Side chains at a nanobody interface with a Pseudoalteromonas orphan protein

The target was an orphan protein from Pseudoalteromonas: MNLIETLHYPVIIHYYGDDELEYVASAQQLQDLSASFVCDDALIDSQGLRYKCLSNGRFDAPQSFELTEFEQLLQKHAFALANCCITKMRITNFAEGITFVKESR

The starting binder was a nanobody of 119 residues: EVQLVESGGGLVQAGGSLRLSCAASGFTVRDDNMGWYRQAPGKQRVVVASISRSGDTTYANSVKGRFTISRDNAKNTVYLQMNSLKPEDTAVYYCARRYRLGGIGLVSWGQGTQVTVSS

Computed backbone of the complex, before any changes:
């Protein structure tokens, strides 16, 4: 099955090596962005799964993604946008983190 | 127009060193995420190293400790210093610019430079 059509939206894109995360609300939006994906770009969903992009435009099998790892990504994202000293990010679930990225746009 | 031109590839014996250069025009390398990727015959193009807008560097595990990415803003050029080369490093190496336009991530690629490491 095509992963883009079956994901639970919204999702987050973490472009490899980029501190700034991208919020994606729909399969159409993700499809439109998918031409720019490179190997090791990743998608993160609200269920705590991380999908790593392969160079052929397909995604690897999902891996569990720890909430503390997501907190680290969110902290880098916030720092990149504000260039400020946010020393701690805390969330209670993945959906909260995804909402943070949406609202930081 | 945006251009990325790689150079510095070639044939080298295992244990040797090469320095790849990526000369950029049409944008400032300081302002964007820059990276090196490689593709061996019949394999996926994979990340080797990146340097973010903030200057943070990230390396693939297979090259940590052997490769160093850097940039020279005066020359608008990104480098990949490759030491202790192994035959497994044989690939076409691509420079990549990752940037945002309207909040959307985009990629520009160079044409690639061949690195061949003989045993």
């Amino acid at each position: 099955m095509n992963l883009i059509e079956t994901l639970h939206y919204p999702v987050i894109i973490h472009y490899y090596g980029d501190d700034e995360l991208e919020y994606v609300a729909s399969a159409q939006q993700l499809q439109d962005l998918s031409a720019s994906f490179v190997c090791d770009d990743a998608l993160i969903d609200s269920q705590g799964l991380r999908y790593k992009c392969l160079s052929n435009g397909r995604f690897d099998a999902p891996q569990s993604f720890e909430l503390t790892e997501f907190e680290q990504l969110l902290q880098k994202h916030a720092f990149a946008l504000a260039n400020c000293c946010i020393t701690k990010m805390r969330i209670t679930n993945f959906a909260e983190g995804i909402t943070f990225v949406k609202e930081s746009r | 127009e945006v251009q990325l031109v790689e150079s510095g590839g070639g044939l080298v014996q295992a244990g040797g060193s090469l320095r790849l250069s990526c000369a950029a025009s049409g944008f400032t390398v300081r302002d964007d995420n820059m990276g090196w990727y490689r593709q061996a015959p019949g394999k996926q193009r994979v990340v080797v190293a990146s340097i973010s807008r903030s200057g943070d560097t990230t390396y693939a595990n297979s090259v940590k400790g052997r490769f160093t990415i850097s940039r020279d803003n005066a020359k608008n050029t990104v480098y990949l210093q490759m030491n202790s080369l192994k035959p497994e490093d044989t690939a076409v190496y691509y420079c990549a610019r990752r940037y945002r336009l309207g909040g959307i991530g985009l990629v520009s690629w160079g044409q690639g430079t061949q690195v061949t490491v003989s045993s």

The site centred on a target loop in which Y15, Y16 and G17 led into the acidic run D18, D19 and E20. A second stretch, from target L33 to D41, offered nonpolar side chains and further acids, and target K76 supplied a positive charge. Numbering is sequential along each chain and follows no antibody scheme.

At the start, the binder's CDR2 loop met the acidic run, its CDR3 paired arginines with target acids, and framework residues Y37, V47 and W109 lay against target V38, Y16 and D40. Each variant was built on the best design so far, the incumbent, and judged against it. Effects came from comparing predicted interfaces, so structures and outcomes alike were computed, not measured.

The first variant combined T58E and G105A. Binder T58 had rested on target Y16, and the backbone of G105 had hydrogen-bonded to target E22 and S36. The pair was predicted to render the binder more potent, and both substitutions were carried forward. E58 kept the tyrosine contact and added a salt bridge to target K76, while A105 lost the bond to E22, kept that to S36 and packed against target Y15. Either the charge pair or the added methyl group could have supplied the gain.

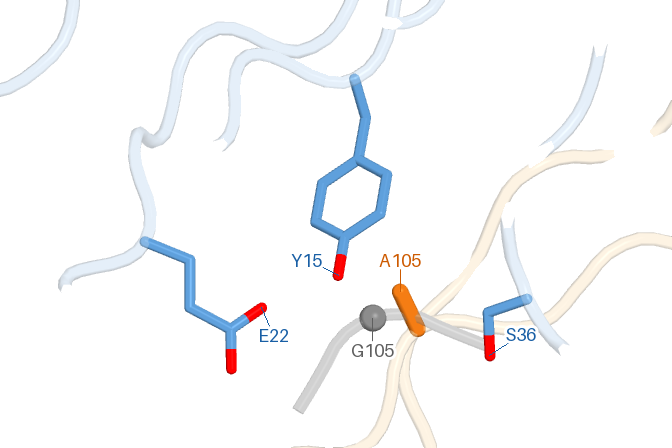
G105A beside target Y15, E22 and S36, with the old side chain gray, the new one orange and target residues blue. The close-ups each come from a single predicted structure, whose polar contacts are dashed; the discussion ignores those that don't recur across predictions.

Next came S52T and E58Q. Binder S52 had hydrogen-bonded to target D19, and E58 had touched target Y16 and K76. The substitutions seemed to diminish predicted affinity. Both new side chains only grazed the target, and the links from binder S54 to D19 and binder D56 to K76 also disappeared. Branching at 52 or removing the charge at 58 may have loosened CDR2.

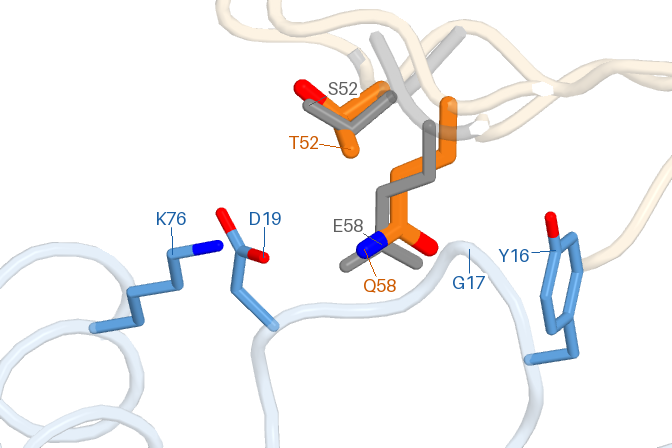
E58Q and S52T beside target Y16, G17, D19 and K76.

D56T and E58R replaced both binder acids that paired with target K76. Modelled binding was preserved, and the incumbent stayed. The binder adopted a different pose, with T56 against target G17 and R58 reaching target Y15, D41 and the S36 backbone. These new partners probably offset the lost ones, so the result said little about arginine in the original pose.

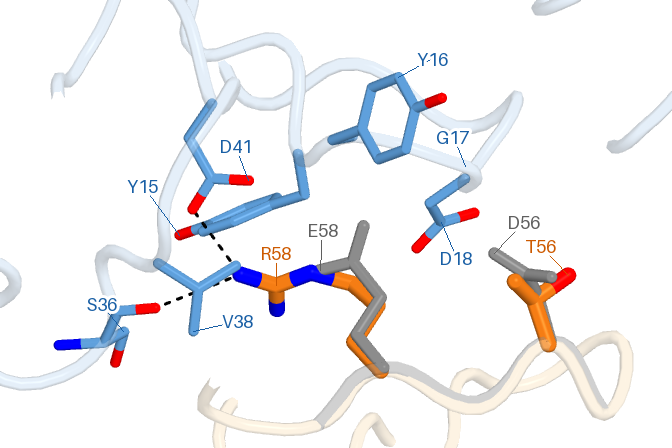
E58R and D56T near target Y15, G17, S36 and D41, with the old binder laid onto the new pose.

S54D and I104P changed a serine that hydrogen-bonded to target D19 and an isoleucine that brushed target S36. With both, the binder's engagement was expected to be greatly impaired. No reliable pose emerged, leaving no contacts to inspect. An aspartate beside D19 could have been repelled, or proline could have distorted CDR3.

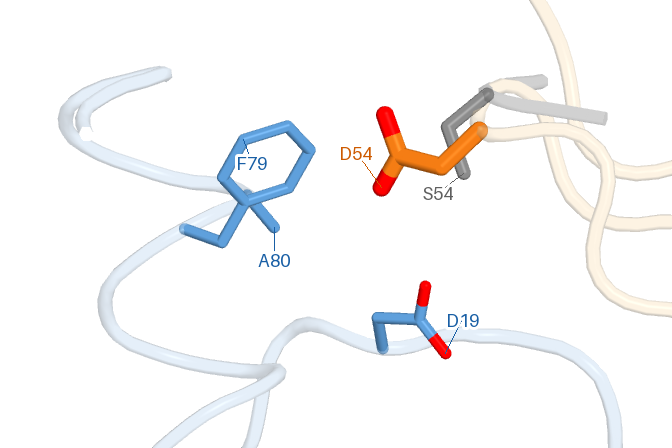
S54D beside target D19, F79 and A80.

N33L and Y59F altered two marginal contacts, binder N33 with target G17 and D18, and binder Y59 with target Y16. They rendered the binder more potent in the prediction and entered the incumbent. Binder L33 now packed against G17 and D18, the F59 backbone bonded to Y16, and binder S54 and R98 gained hydrogen bonds to target D19 and S36, respectively. A closer fit around the target loop was a plausible reason, although neither substitution was tested alone.

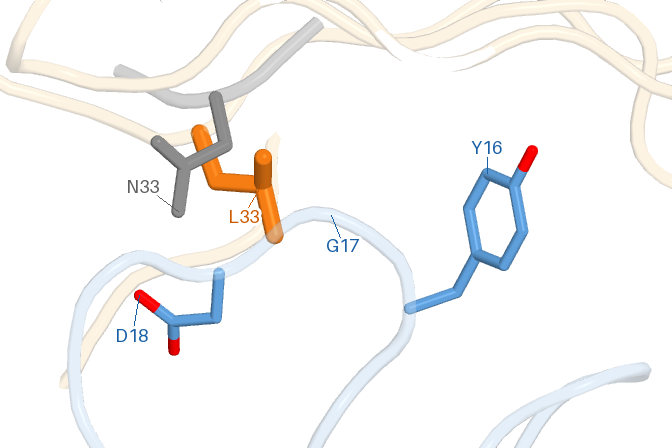
N33L beside target Y16, G17 and D18.

S54N and E58V followed. Binder S54 had held target D19 through both backbone and side chain, while E58 by now simply lay on target Y16. Computed affinity seemed to fall sharply. N54 retained a side-chain bond to D19 and V58 still touched Y16, but binder S50, S52 and D56 lost their contacts with target Y16, D19 and K76. The cost may therefore have come from disturbed neighbours.

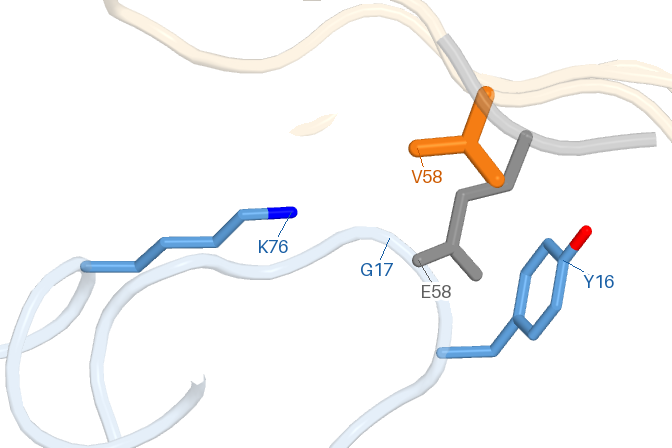
E58V beside target Y16, G17 and K76.

E58M and R100L removed two charges, the glutamate on target Y16 and the arginine paired with target D18. Predicted binding was severely impaired, and the binder could not be placed with confidence. Leucine cannot form a salt bridge, which suggested a cause, though the methionine may have contributed.

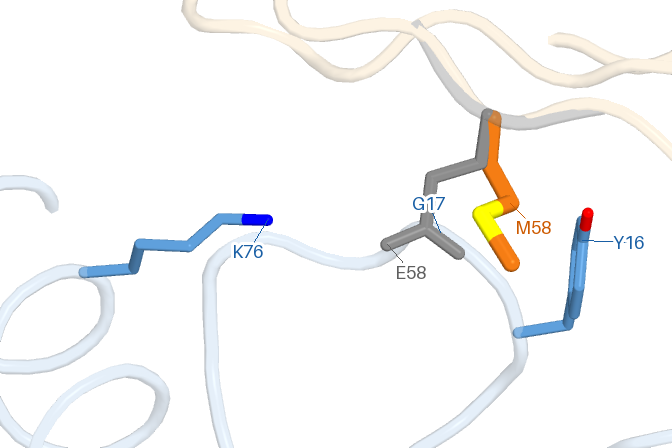
E58M near target Y16, G17 and K76, overlaid on the incumbent's pose.

S52K and V107E replaced a serine bonded to target D19 and a valine resting on target V38. A binder carrying both was predicted to engage far less well, and its pose was uncertain. Lysine may have been too long for the serine's place despite its complementary charge, and glutamate was probably a poor partner for a nonpolar surface.

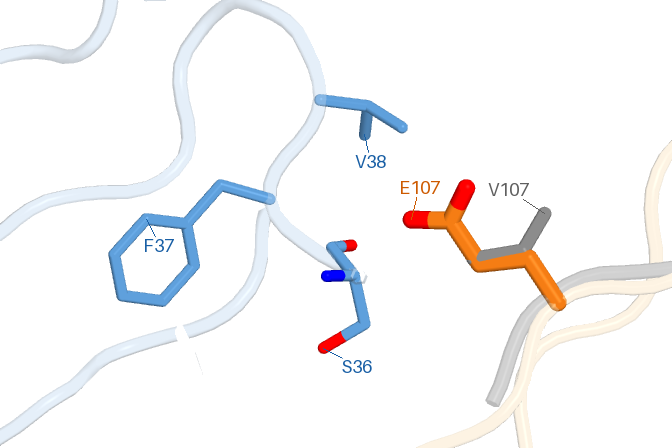
V107E near target S36, F37 and V38, overlaid on the incumbent's pose.

E58F, F59W and R98M came together. Binder E58 and F59 had contacted target Y16, while R98 had packed against target Y15 and V38, bonded to the S36 backbone and paired with D41. The set rendered the modelled binder far less potent, with no dependable pose. Methionine could mimic arginine's aliphatic stem but not its charged tip, and the larger aromatics may have added crowding.

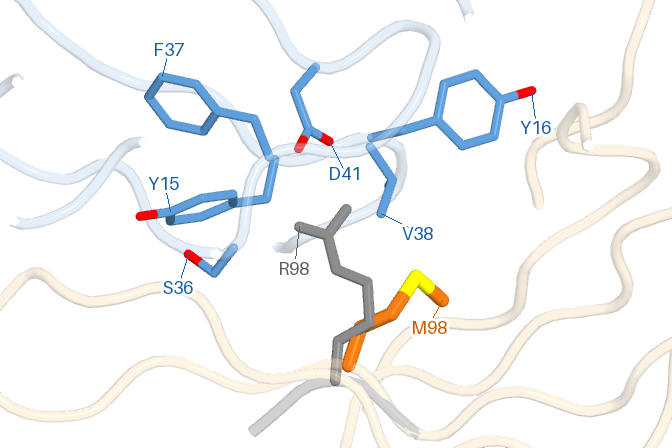
R98M near target Y15, S36, V38 and D41, overlaid on the incumbent's pose.

Another variant carried S54G, D56S and F59Y. Binder S54 had bonded to target D19, D56 had paired with target K76 while lying close to the like-charged D19, and the F59 backbone had bonded to target Y16. Predicted affinity seemed intact, and the incumbent was retained. G54 nearly lost D19, but S56 bonded to it, binder E58 paired with K76 again, and Y59 kept the backbone bond. Neighbouring residues apparently took over one another's roles.

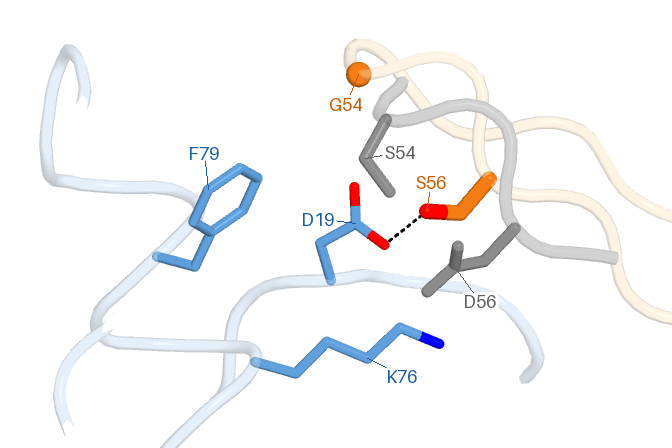
D56S and S54G beside target D19, K76 and F79.

L33N and A105G restored two starting residues. The leucine had covered target G17 and D18, and the alanine had touched target Y15. Computed binding was greatly impaired. Binder N33 hydrogen-bonded to D18, but the packing on G17 and Y15 vanished, as did the backbone bonds made by binder S54 and F59. Nonpolar contact at one or both positions appeared to be worth more than the polar contacts gained.

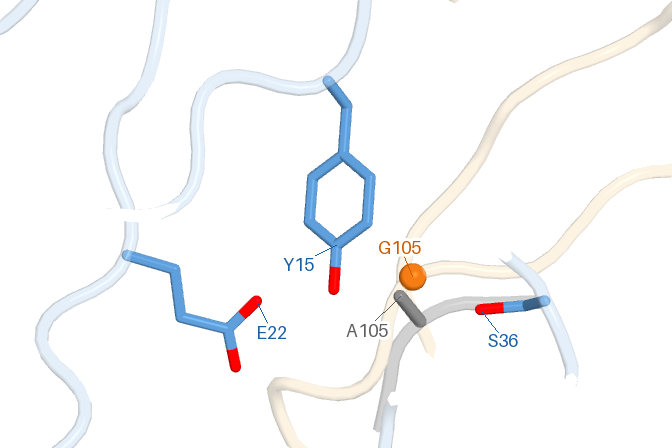
A105G beside target Y15, E22 and S36.

R100S and G103A changed the arginine paired with target D18 and a glycine that skimmed target E22. With these substitutions, engagement was expected to be much weaker. No trustworthy pose was found. Loss of positive charge beside the acidic loop was a likely cause, although alanine may also have restricted the CDR3 backbone.

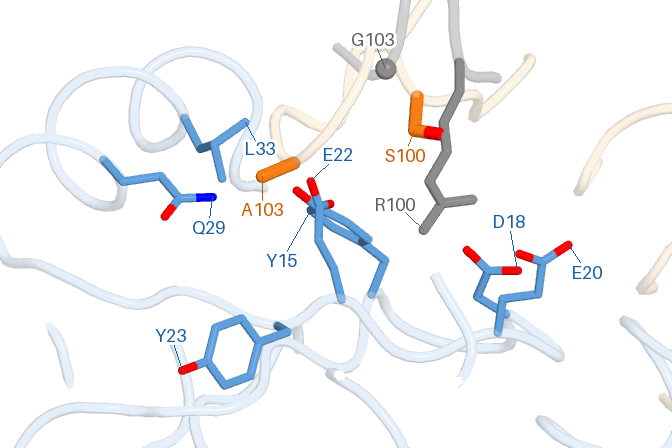
R100S and G103A near target Y15, D18, E20 and E22, overlaid on the incumbent's pose.

S50N and R100K exchanged a serine lying against target Y16 and, again, the partner of target D18. They were predicted to render the binder far less potent, and its placement was unresolved. Lysine kept the charge, so position 100 may have needed arginine's reach and flat guanidinium group. Equally, asparagine may not have fitted at 50.

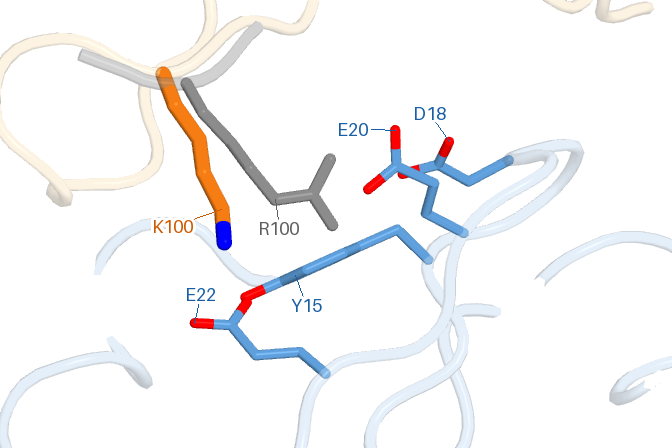
R100K near target Y15, D18, E20 and E22, overlaid on the incumbent's pose.

S50Y and R53Y put tyrosines in place of the serine on target Y16 and the arginine paired with target E20. Modelled affinity seemed to drop steeply, and no convincing pose remained. A ring at 50 may have collided with the target loop, while tyrosine at 53 could not supply the salt bridge.

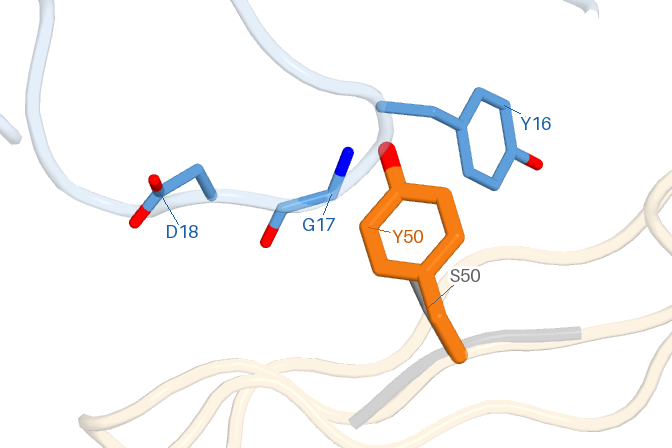
S50Y near target Y16, G17 and D18, overlaid on the incumbent's pose.

L33I and D56P altered the leucine on target G17 and D18 and the aspartate paired with target K76. Predicted binding was impaired. I33 kept the same packing partners, but P56 made no lasting contact, and binder S52 and S54 each lost a bond to target D19. Proline, which is rigid and lacks an amide hydrogen, may have reshaped CDR2, though isoleucine could not be cleared.

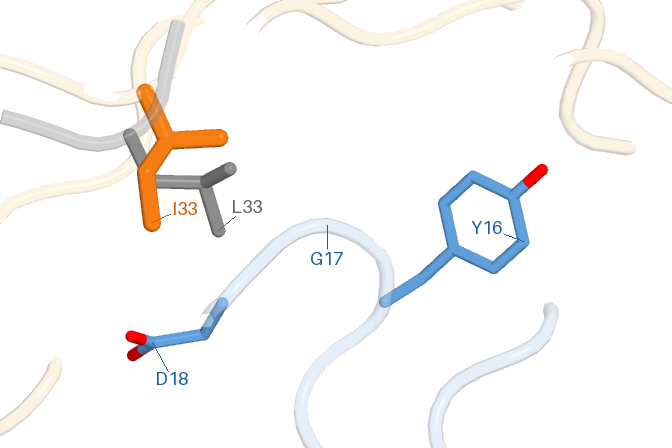
L33I beside target Y16, G17 and D18.

E58T, F59I and L106P were tried together. Binder E58 had packed against target Y16, the F59 backbone had bonded to it, and L106 had made no consistent contact. On taking these substitutions the binder was expected to engage better, and it became the incumbent. T58 stayed on Y16, while I59 and P106 only brushed target Y16 and S36. Binder I104 now packed against target L33, and A105 lost its bond to S36. Proline may have settled CDR3 into a useful shape, but the contacts did not clearly explain the gain.

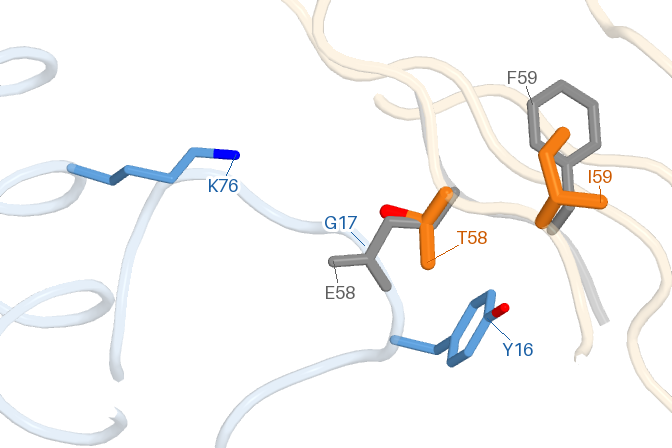
E58T and F59I beside target Y16, G17 and K76.

S50T and R53Y revisited the serine on target Y16 and the arginine paired with target E20. They rendered the binder less potent in the prediction. T50 still touched Y16, whereas Y53 merely grazed target D19, and binder R100 lost its packing on target Y15. The missing salt bridge was a likely cause. The milder loss than with S50Y and R53Y suggested that size mattered at 50, although the incumbents differed.

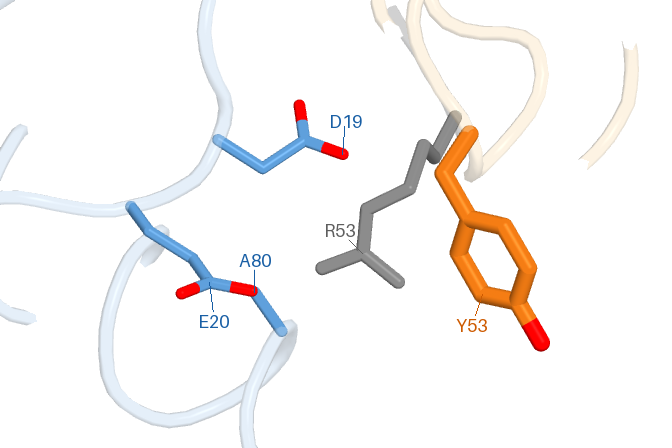
R53Y beside target D19, E20 and A80.

S52K, T58V and I104E replaced residues that had contacted target D19, Y16 and L33, respectively. They seemed to diminish computed affinity greatly, leaving no reliable pose. Lysine at 52 again accompanied a large loss, but so did valine at 58, and a charge against the target's leucine was probably unfavorable too.

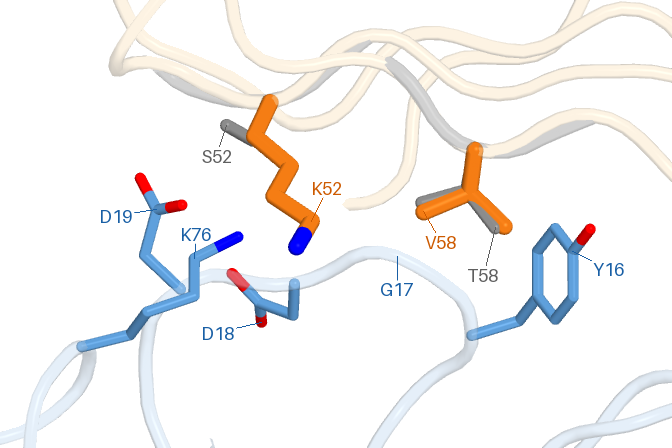
S52K and T58V near target Y16, G17, D18 and D19, overlaid on the incumbent's pose.

R53K, D56N and R98P changed the binder's salt-bridge partners for target E20, K76 and D41. Predicted binding was severely impaired, and the pose could not be established. Proline could offer neither the charge nor the reach of R98, which may have explained the loss, but the other substitutions were not separated from it.

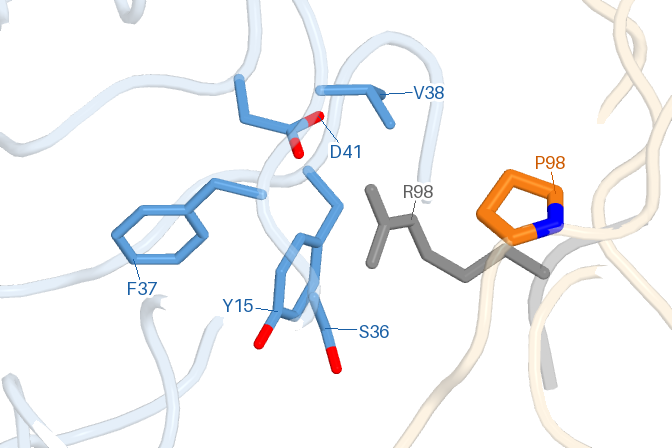
R98P near target Y15, S36, V38 and D41, overlaid on the incumbent's pose.

The best design overall was the incumbent produced by E58T, F59I and L106P: EVQLVESGGGLVQAGGSLRLSCAASGFTVRDDLMGWYRQAPGKQRVVVASISRSGDTTIANSVKGRFTISRDNAKNTVYLQMNSLKPEDTAVYYCARRYRLGGIAPVSWGQGTQVTVSS

It differed from the start by N33L, Y59I, G105A and L106P, position 58 having returned to threonine. It was predicted to bind far better than the starting design, with moderate confidence in its modelled interface.

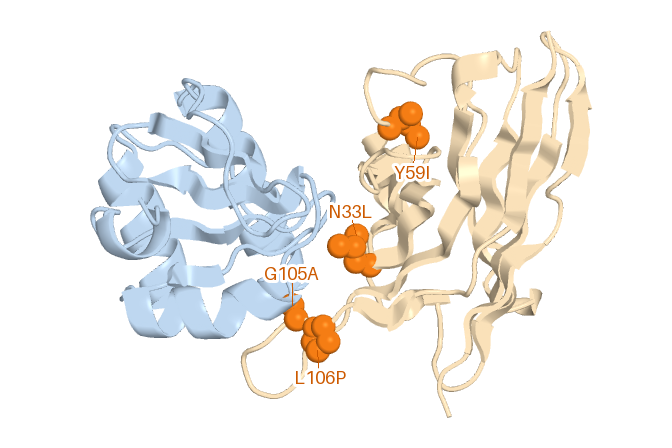
The final complex, with the target pale blue, the binder pale orange and side chains that differ from the start as orange spheres.

Taken together, the predictions favored a binder that met the target's acids with arginines, R53 at target E20, R98 at D41 and R100 at D18. They favored small hydroxyl side chains in CDR2, with S50 against target Y16 and S52 and S54 bonded to target D19, plus an acid at 56 or 58 for target K76. Nonpolar contact completed the interface: binder L33 on target G17 and D18, A105 on target Y15, and I104 on target L33, with proline nearby at 106. Framework Y37, V47 and W109 covered target V38, Y16 and D40 but were never varied.

Binder position 58 accommodated threonine or glutamate, and 59 accommodated tyrosine, phenylalanine or isoleucine. The predictions disfavored variants that replaced those arginines, put bulk at 50 or 52, placed an acid at 54, 104 or 107, or introduced proline at 56, 98 or 104. Because every variant carried several substitutions, each of these preferences remained an inference from combinations.